The target was a DUF6455 domain-containing protein from Roseivivax.

Target sequence: MLGSATLEKHRRMVTMMAEALGFDLEVLRQRGRLPSNEVEAAVLTCTQCERADSCAAWLMDFSAPQEATPGYCRNRTRFAALKAQA

Starting minibinder: KYLSDKELKKKIREVLKEASKKDKNDPEVKRKYAKKILEILVKNGVIKLNYDKKSYIINKSKWSGVKDPFFDYDEDAALDYAREIKRAIKEKLN

Co-folded model of the target and the binder:
């Protein structure tokens, strides 16, 4: 069962993934380019990931903006579409 | 002279323990101690700042060897510290 702490963790990871890809979800929202419930859907999908430890390490890499998510990311297609709108 | 990975991990653990004693959930505490951690990482060659290009480079091999204290302490806090360290880097480069 998903608790609020788990949802907050993955919401943080979704936000950080966008930042790592070079865009900001709040900016997309303010420009009217963030579909309704897109973040909620991304967060729920992210909670199903079995590679959360690998993803957290990847996000802590501090690298320059990346072209794509890690290959195992269940949100990879979603982030690619959002990055194209940024 | 750079500290060994073992010495770096110990120093990072000490900073994280000190922060936890203050208030581990306070954003200002995390910001303050993230700056201390950044200083340790820069001083020991884990992160190299380039003020001319306003950029930075991470020594991935060294970072991989010293990141464990963040995850052993608290995985959620680890992500918060990563964001605060990135913020501190941007502040130093601006």
């Amino acid at each position: 069962m998903l608790g609020s702490a788990t949802l907050e963790k993955h919401r943080r990871m979704v936000t950080m993934m966008a930042e790592a890809l070079g865009f900001d979800l709040e900016v997309l929202r303010q420009r009217g380019r963030l579909p309704s419930n897109e973040v909620e859907a991304a967060v729920l999908t992210c909670t199903q990931c079995e590679r959360a430890d690998s993803c957290a390490a990847w996000l802590m890499d501090f690298s320059a903006p990346q072209e794509a998510t890690p290959g195992y990311c269940r949100n990879r297609t979603r982030f690619a579409a959002l990055k194209a709108q940024a | 002279k750079y500290l060994s990975d073992k010495e770096l991990k110990k120093k990072i653990r000490e900073v994280l323990k000190e922060a936890s004693k203050k208030d581990k959930n306070d954003p200002e505490v995390k910001r303050k101690y993230a700056k201390k951690i950044l200083e340790i990482l820069v001083k020991n060659g884990v992160i190299k700042l380039n003020y001319d290009k306003k950029s930075y480079i991470i020594n991935k091999s060294k970072w991989s060897g010293v990141k464990d204290p963040f995850f052993d302490y608290d995985e959620d806090a680890a992500l918060d510290y990563a964001r605060e360290i990135k913020r501190a880097i941007k502040e130093k480069l601006n």

Every structure and effect reported here comes from a computed model of the complex, not from measurement.

## Mutant 1: N50D and E75I

Introduced into the binder, N50D in strand 1 and E75I in helix 4 left the predicted affinity about the same. Neither the starting design nor this mutant could be placed reliably on the target, so there were no contacts to compare. The starting design remained the running best.

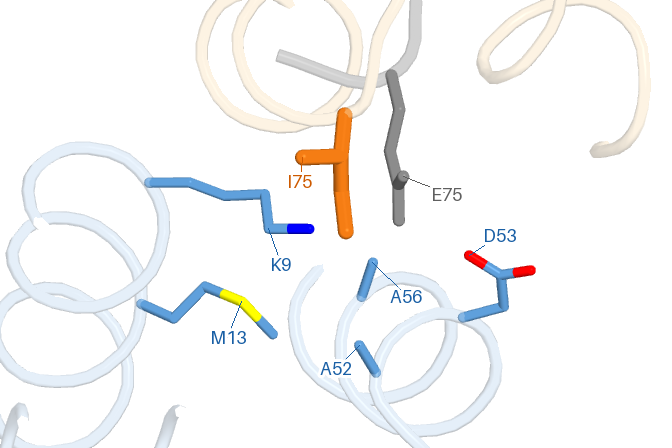
E75I near target K9, D53 and A56, with the old side chain in gray, the new one in orange and target residues in blue. Here and below, any dashes link polar atoms that lie close in one sampled model; the discussion ignores those that don't recur across predictions.

## Mutant 2: L79Y and D80V

Bottom line on L79Y and D80V, neighbors in helix 4: poorer predicted binding. The pair added aromatic bulk and removed a negative charge, but with the binder's placement still uncertain, no contact explained the decline. Both were dropped.

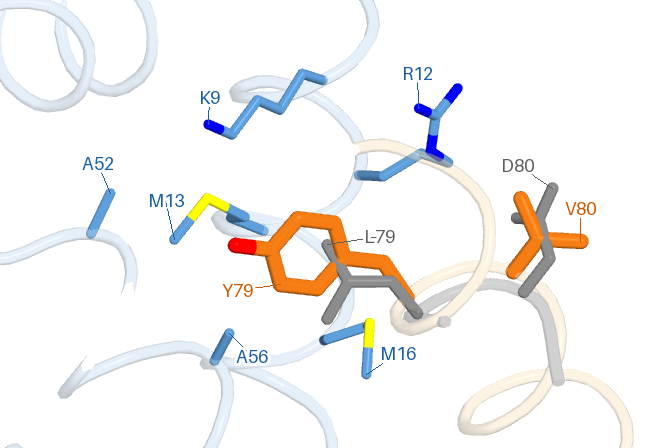
L79Y and D80V near target K9, R12, M13 and M16.

## Mutant 3: K67L and A77I

After K67L in helix 3 and A77I in helix 4, the binder was predicted to bind tighter. A credible complex now emerged, with L67 against target M60 and I77 making no consistent contact. Leucine suits a greasy methionine better than charged lysine does, although the pair could not be separated for credit. This mutant became the running best.

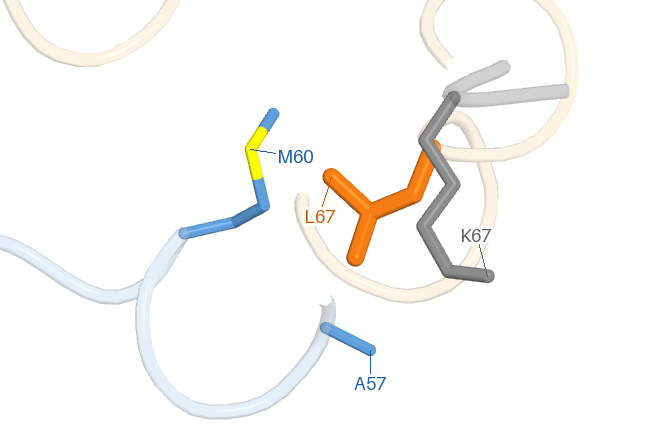
K67L near target A57 and M60.

## Mutant 4: D80E and A82M

When it came to D80E and A82M, both in helix 4, modelled binding got much worse. D80 had formed a salt bridge with target R12, and A82 had nestled against target M60 and F62. Both replacements were longer and may have crowded the interface, but the mutant had no dependable placement in which to check this. It was discarded.

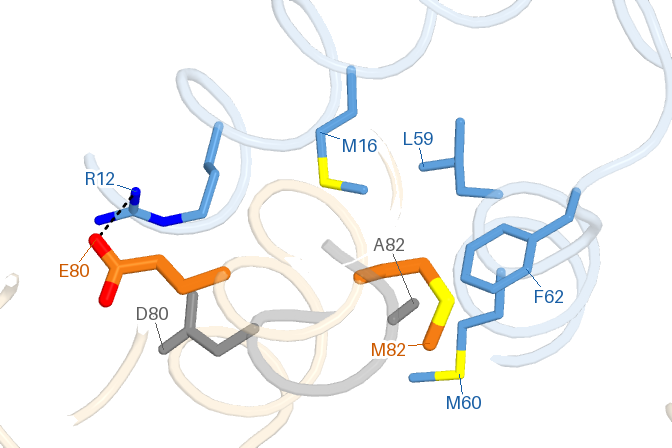
A82M and D80E near target R12, M60 and F62.

## Mutant 5: D76I and I89V

Together, D76I and I89V in helix 4 gave a greatly improved predicted affinity. D76 had touched target K9 and formed a salt bridge with target R12, whereas I76 lay against target E8 and K9. Charged residues have hydrocarbon stems, which an isoleucine can cover, and this may have outweighed the lost bridge.

The shorter V89 gave up steady contact with target F62, and binder W63 lost its packing against target M60. Neither substitution was tested alone, and both entered the running best.

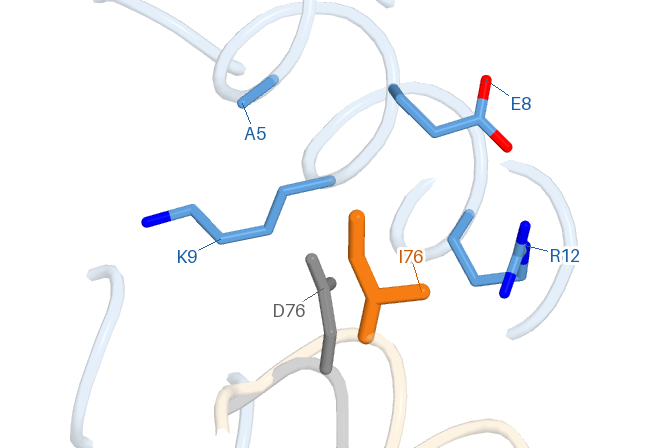
D76I near target A5, E8, K9 and R12.

## Mutant 6: L67W and R83H

The verdict on L67W in helix 3 and R83H in helix 4 was far poorer predicted binding. L67 had touched target M60. R83, though close to the like-charged target R12, had rested on target M16 and formed a salt bridge with target E19. Histidine is shorter and mostly neutral, so it probably could not keep that bridge, and tryptophan may have been too bulky. The binder's position became uncertain, and neither substitution was kept.

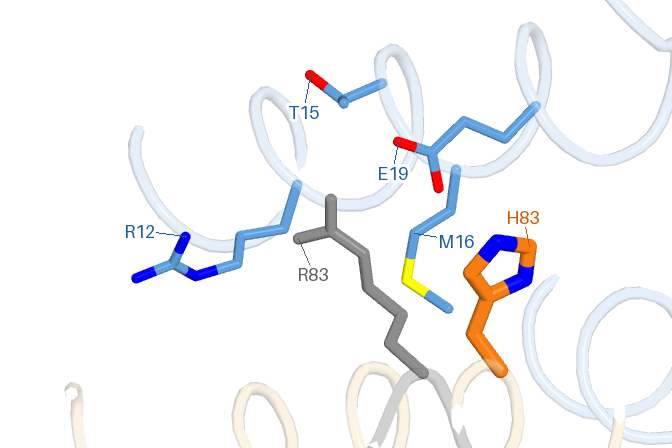
R83H near target R12, M16 and E19.

## Mutant 7: L79R

After L79R in helix 4, the binder was expected to bind far more loosely. L79 had sat among target M16, A56 and L59, a nonpolar patch, and with arginine the model found no convincing complex. A likely reason was the cost of burying a long, positive side chain there, close to target R12. Leucine stayed.

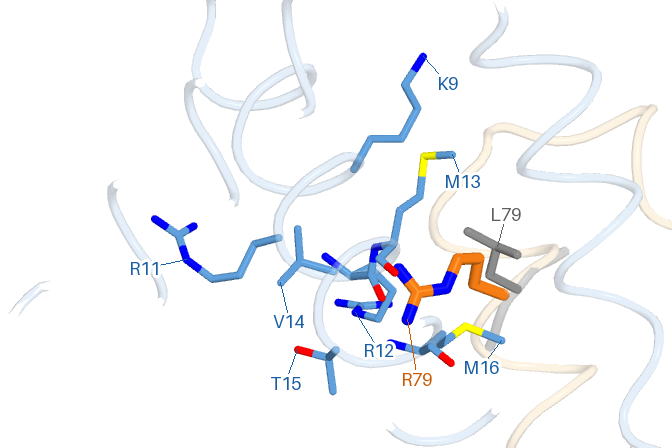
L79R laid onto the earlier design's pose, near target R12, M13 and M16.

## Mutant 8: F70L and L79G

As for F70L in helix 3 and L79G in helix 4, predicted binding got much worse. F70 had leaned on target M60, and L79 on target M16, A56 and L59. Both substitutions removed hydrophobic surface, and glycine also tends to destabilize helices. Either could have contributed to the loss of a well-defined complex, and the running best was unchanged.

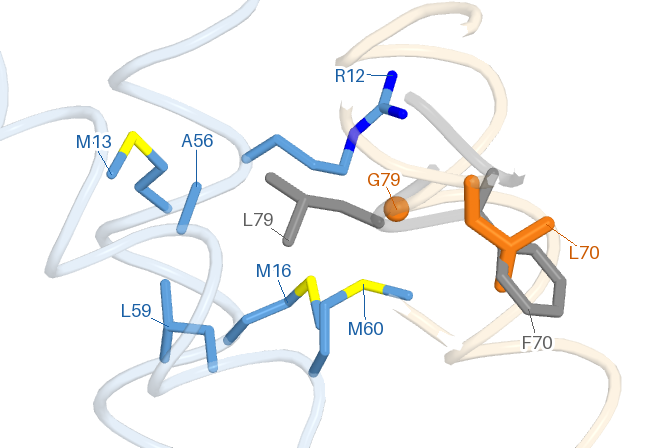
L79G and F70L laid onto the earlier design's pose, near target M16, A56, L59 and M60.

## Mutant 9: I58S

Placed in strand 2, I58S compromised the predicted affinity. I58 had packed against F62 and S63 in a target loop, while the small, polar serine only grazed target D61. Binder W63 gained packing with target M60, and binder D80 with target R12, but these apparently did not make up for the lost nonpolar contact with F62. Isoleucine was retained.

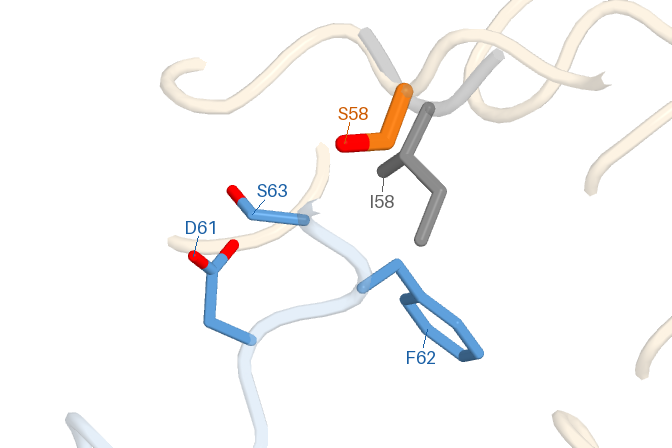
I58S near target D61, F62 and S63.

## Mutant 10: F70M

Bottom line on F70M in helix 3: weaker computed binding. The phenylalanine ring had touched target M60, and the flexible methionine found no steady partner. Elsewhere, binder I58 lost target S63, binder F71 lost target A56, and binder K30 came near the like-charged target R12.

Binder L79 did gain contact with target M60, and binder K86 a hydrogen bond to the target L59 backbone. Even so, the rigid ring seemed to support the interface better, and it stayed.

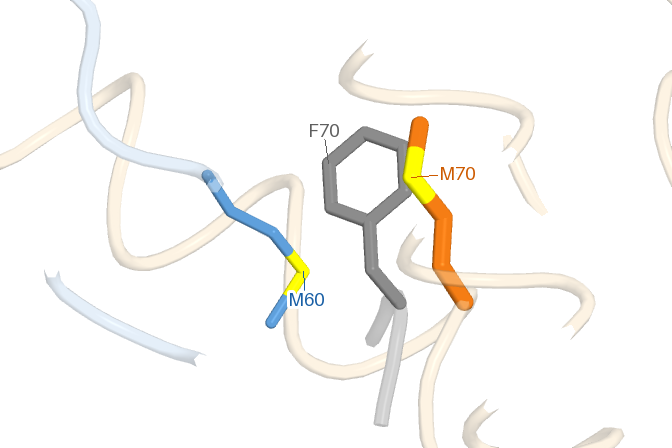
F70M near target M60.

## Mutant 11: A82V

With A82V in helix 4, the binder was predicted to bind tighter. Alanine and valine both touched target M60, so valine's extra methyl groups plausibly filled that space more snugly.

Binder I76 also gained contact with target R12, and binder Y56 moved its hydrogen bond from the backbone of target F62 to that of S63. The gain came even though binder L67 lost target M60, binder I58 lost target S63, and binder K30 approached the positive target R12. This mutant became the running best.

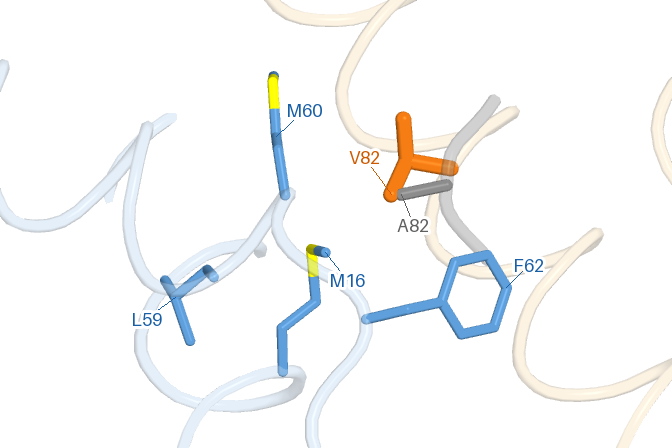
A82V near target M16, L59, M60 and F62.

## Mutant 12: V82E

When it came to V82E, at the same helix 4 position, modelled binding fell sharply. Valine had met target M60, and the glutamate mutant could not be positioned with any confidence. A carboxylate pressed against methionine would shed water without gaining a charged partner, which probably explained the fall. Valine was kept.

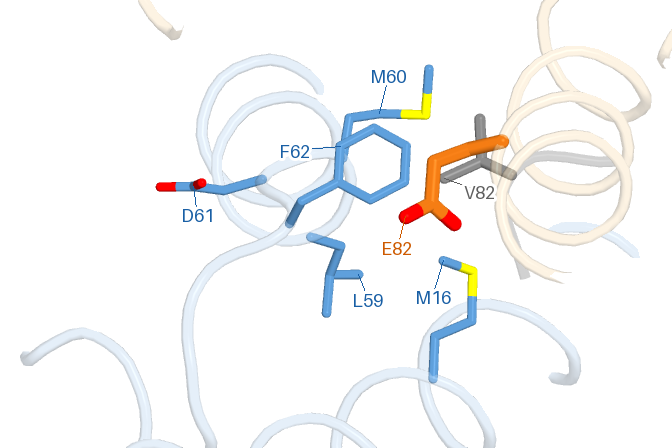
V82E near target M16, L59, M60 and F62.

## Mutant 13: D80E and V82I

Introduced into helix 4, D80E and V82I severely compromised the predicted affinity. E80 kept the packing and salt bridge with target R12, and I82 still touched target M60. However, binder L79 lost target R12, binder R83 lost target M16, and the hydrogen bond from binder Y56 returned to the target F62 backbone.

Each substitution added only one carbon, but one or both may have nudged the helix away from its partners. Neither was carried forward.

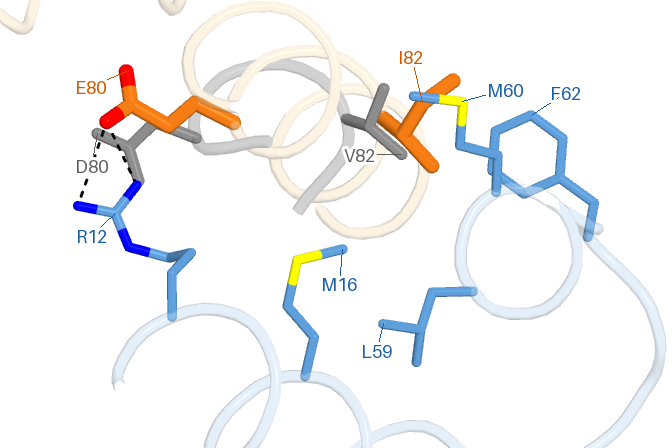
V82I and D80E near target R12, M16 and M60.

## Mutant 14: Y56S and K60Y

The result for Y56S in strand 2 and K60Y in helix 3 was far poorer predicted binding. Y56 had both packed against target F62 and hydrogen-bonded to the target S63 backbone, while binder K60 had only brushed target D61. The mutant had no reliable binding position. Losing the dual role of Y56 was a plausible cause, though the new tyrosine could also have interfered. Both were rejected.

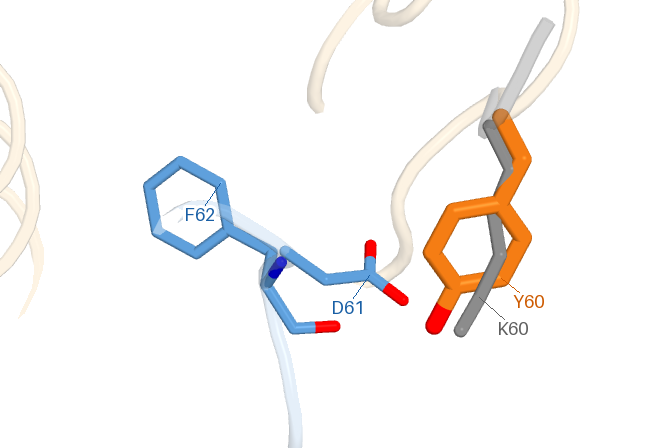
K60Y laid onto the earlier design's pose, near target D61 and F62.

## Mutant 15: D80E and K86H

After D80E and K86H in helix 4, the binder was expected to bind more loosely. E80 kept the salt bridge to target R12 but packed against target M16 instead. H86 still touched target F62, yet lacked the lysine's hydrogen bonds to the backbone of target L59 and D61, perhaps for want of reach.

The binder also shifted, and its N25, L67 and I76 gained contacts with target R12, M60 and M13, respectively. Meanwhile, binder E75 lost its salt bridge to target K9, and binder W63 its hydrogen bond to the target M60 backbone. The running best stood.

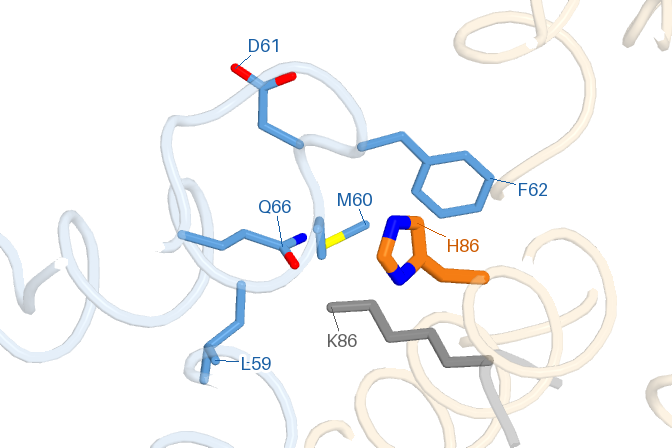
K86H near target L59, D61 and F62.

## Mutant 16: I47K and L79I

As for I47K in strand 1 and L79I in helix 4, computed binding got much worse. I47 had touched target F62, and L79 had spanned target R12, M16 and M60. Lysine brought charge to a hydrophobic contact, while isoleucine moved the branch point closer to the backbone. No trustworthy complex remained to show which mattered, and both were dropped.

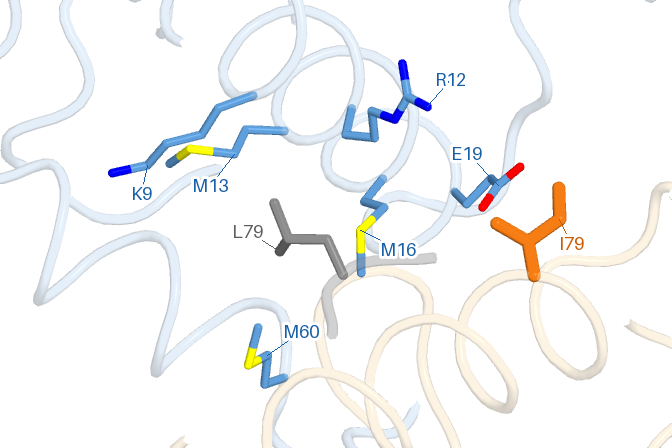
L79I laid onto the earlier design's pose, near target R12, M16 and M60.

## Mutant 17: F71K and I76S

Combined, F71K in helix 3 and I76S in helix 4 greatly reduced the predicted affinity. F71 had rested against target M60, and I76 against target E8, K9 and R12. Their replacements only skimmed M60 and K9, respectively. Binder E75 also lost its packing with target K9, although binder L67 regained target M60. The loss of hydrophobic cover was the likely cost, and the mutant was set aside.

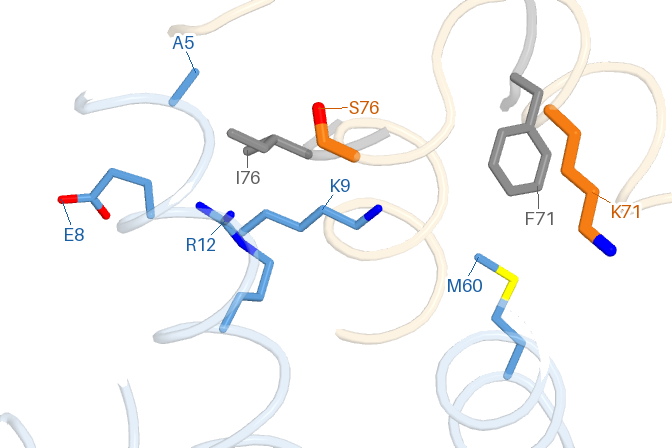
I76S and F71K near target E8, K9, R12 and M60.

## Mutant 18: E75Q and K86F

Bottom line on E75Q and K86F in helix 4: much weaker predicted binding. E75 had packed and formed a salt bridge with target K9, despite lying near the negative target D53. K86 had touched target F62 and hydrogen-bonded to the backbone of target L59 and D61. Glutamine has no charge and phenylalanine no side-chain donor, which may explain why the binder's placement became unreliable. Neither was kept.

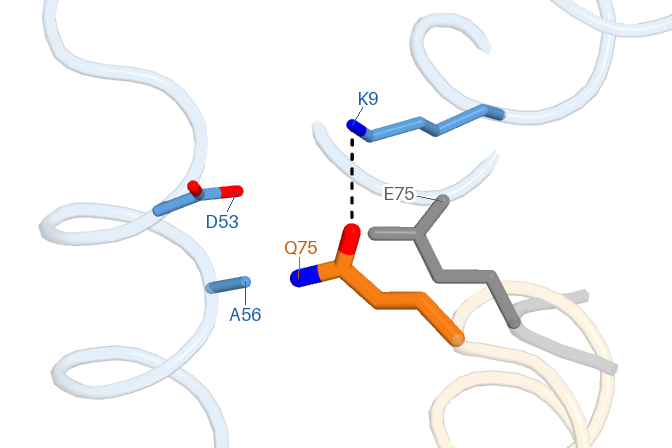
E75Q near target K9, D53 and A56.

## Mutant 19: E75T

After E75T in helix 4, the binder was predicted to bind far more loosely. Threonine still touched target K9 and removed the repulsion from target D53, but it could not form the salt bridge. Binder I76 lost target R12, and binder Y56 switched its hydrogen bond to the target F62 backbone.

Binder F70 and A78 gained contact with target M60, and binder K30 moved away from target R12, without rescuing the mutant. In this settled interface, attraction to K9 apparently outweighed repulsion from D53. Glutamate stayed.

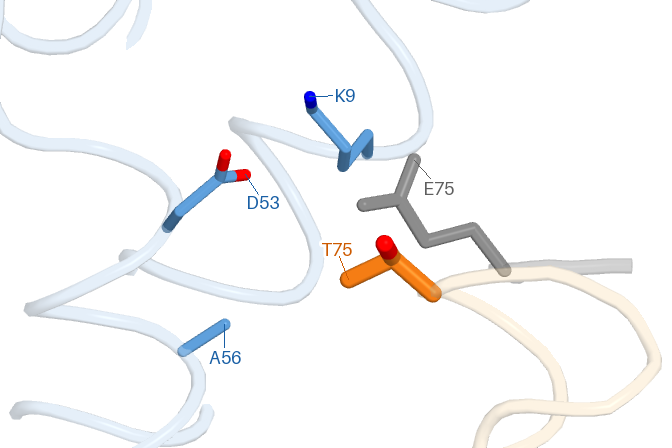
E75T near target K9, D53 and A56.

## What the predictions favored

The best design was mutant 11, carrying K67L, D76I, A77I, A82V and I89V. It had a confidently modelled interface and was predicted to bind far better than the start.

Final sequence: KYLSDKELKKKIREVLKEASKKDKNDPEVKRKYAKKILEILVKNGVIKLNYDKKSYIINKSKWSGVLDPFFDYDEIIALDYVREIKRAVKEKLN

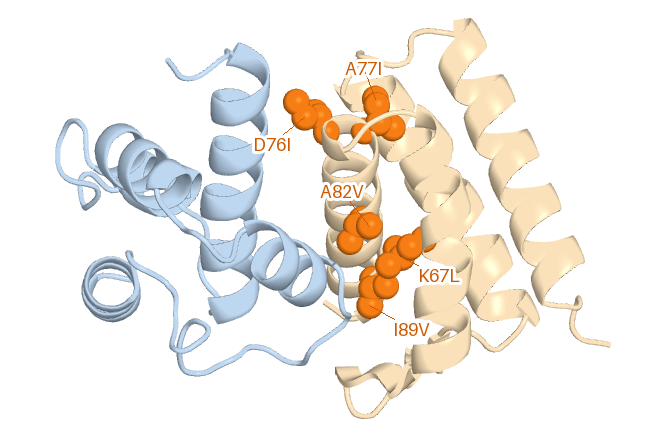
The whole final complex, with the target in pale blue, the binder in pale orange and side chains that differ from the start as orange spheres.

The predictions favored a hydrophobic center, with binder L79 against target R12, M16 and M60, and binder F71 and V82 against target M60. Position 82 did best with a compact nonpolar side chain. Binder I47, Y56, I58, W63, I85 and V89 gathered around target F62, while I76 covered target E8, K9 and R12. Phenylalanine was preferred to methionine at binder position 70, although it made no direct contact in the final model.

Around this center, the models favored complementary charges: binder E75 with target K9, D80 with target R12, and R83 with target E19. Binder Y56, W63 and K86 supplied hydrogen bonds to the target backbone between L59 and S63.

Single substitutions argued against charge at binder positions 79 and 82, a small polar residue at 58, and giving up the negative charge at 75. With less certainty, paired substitutions argued against lengthening D80, exceeding valine's size at 82, or replacing Y56, R83 or K86.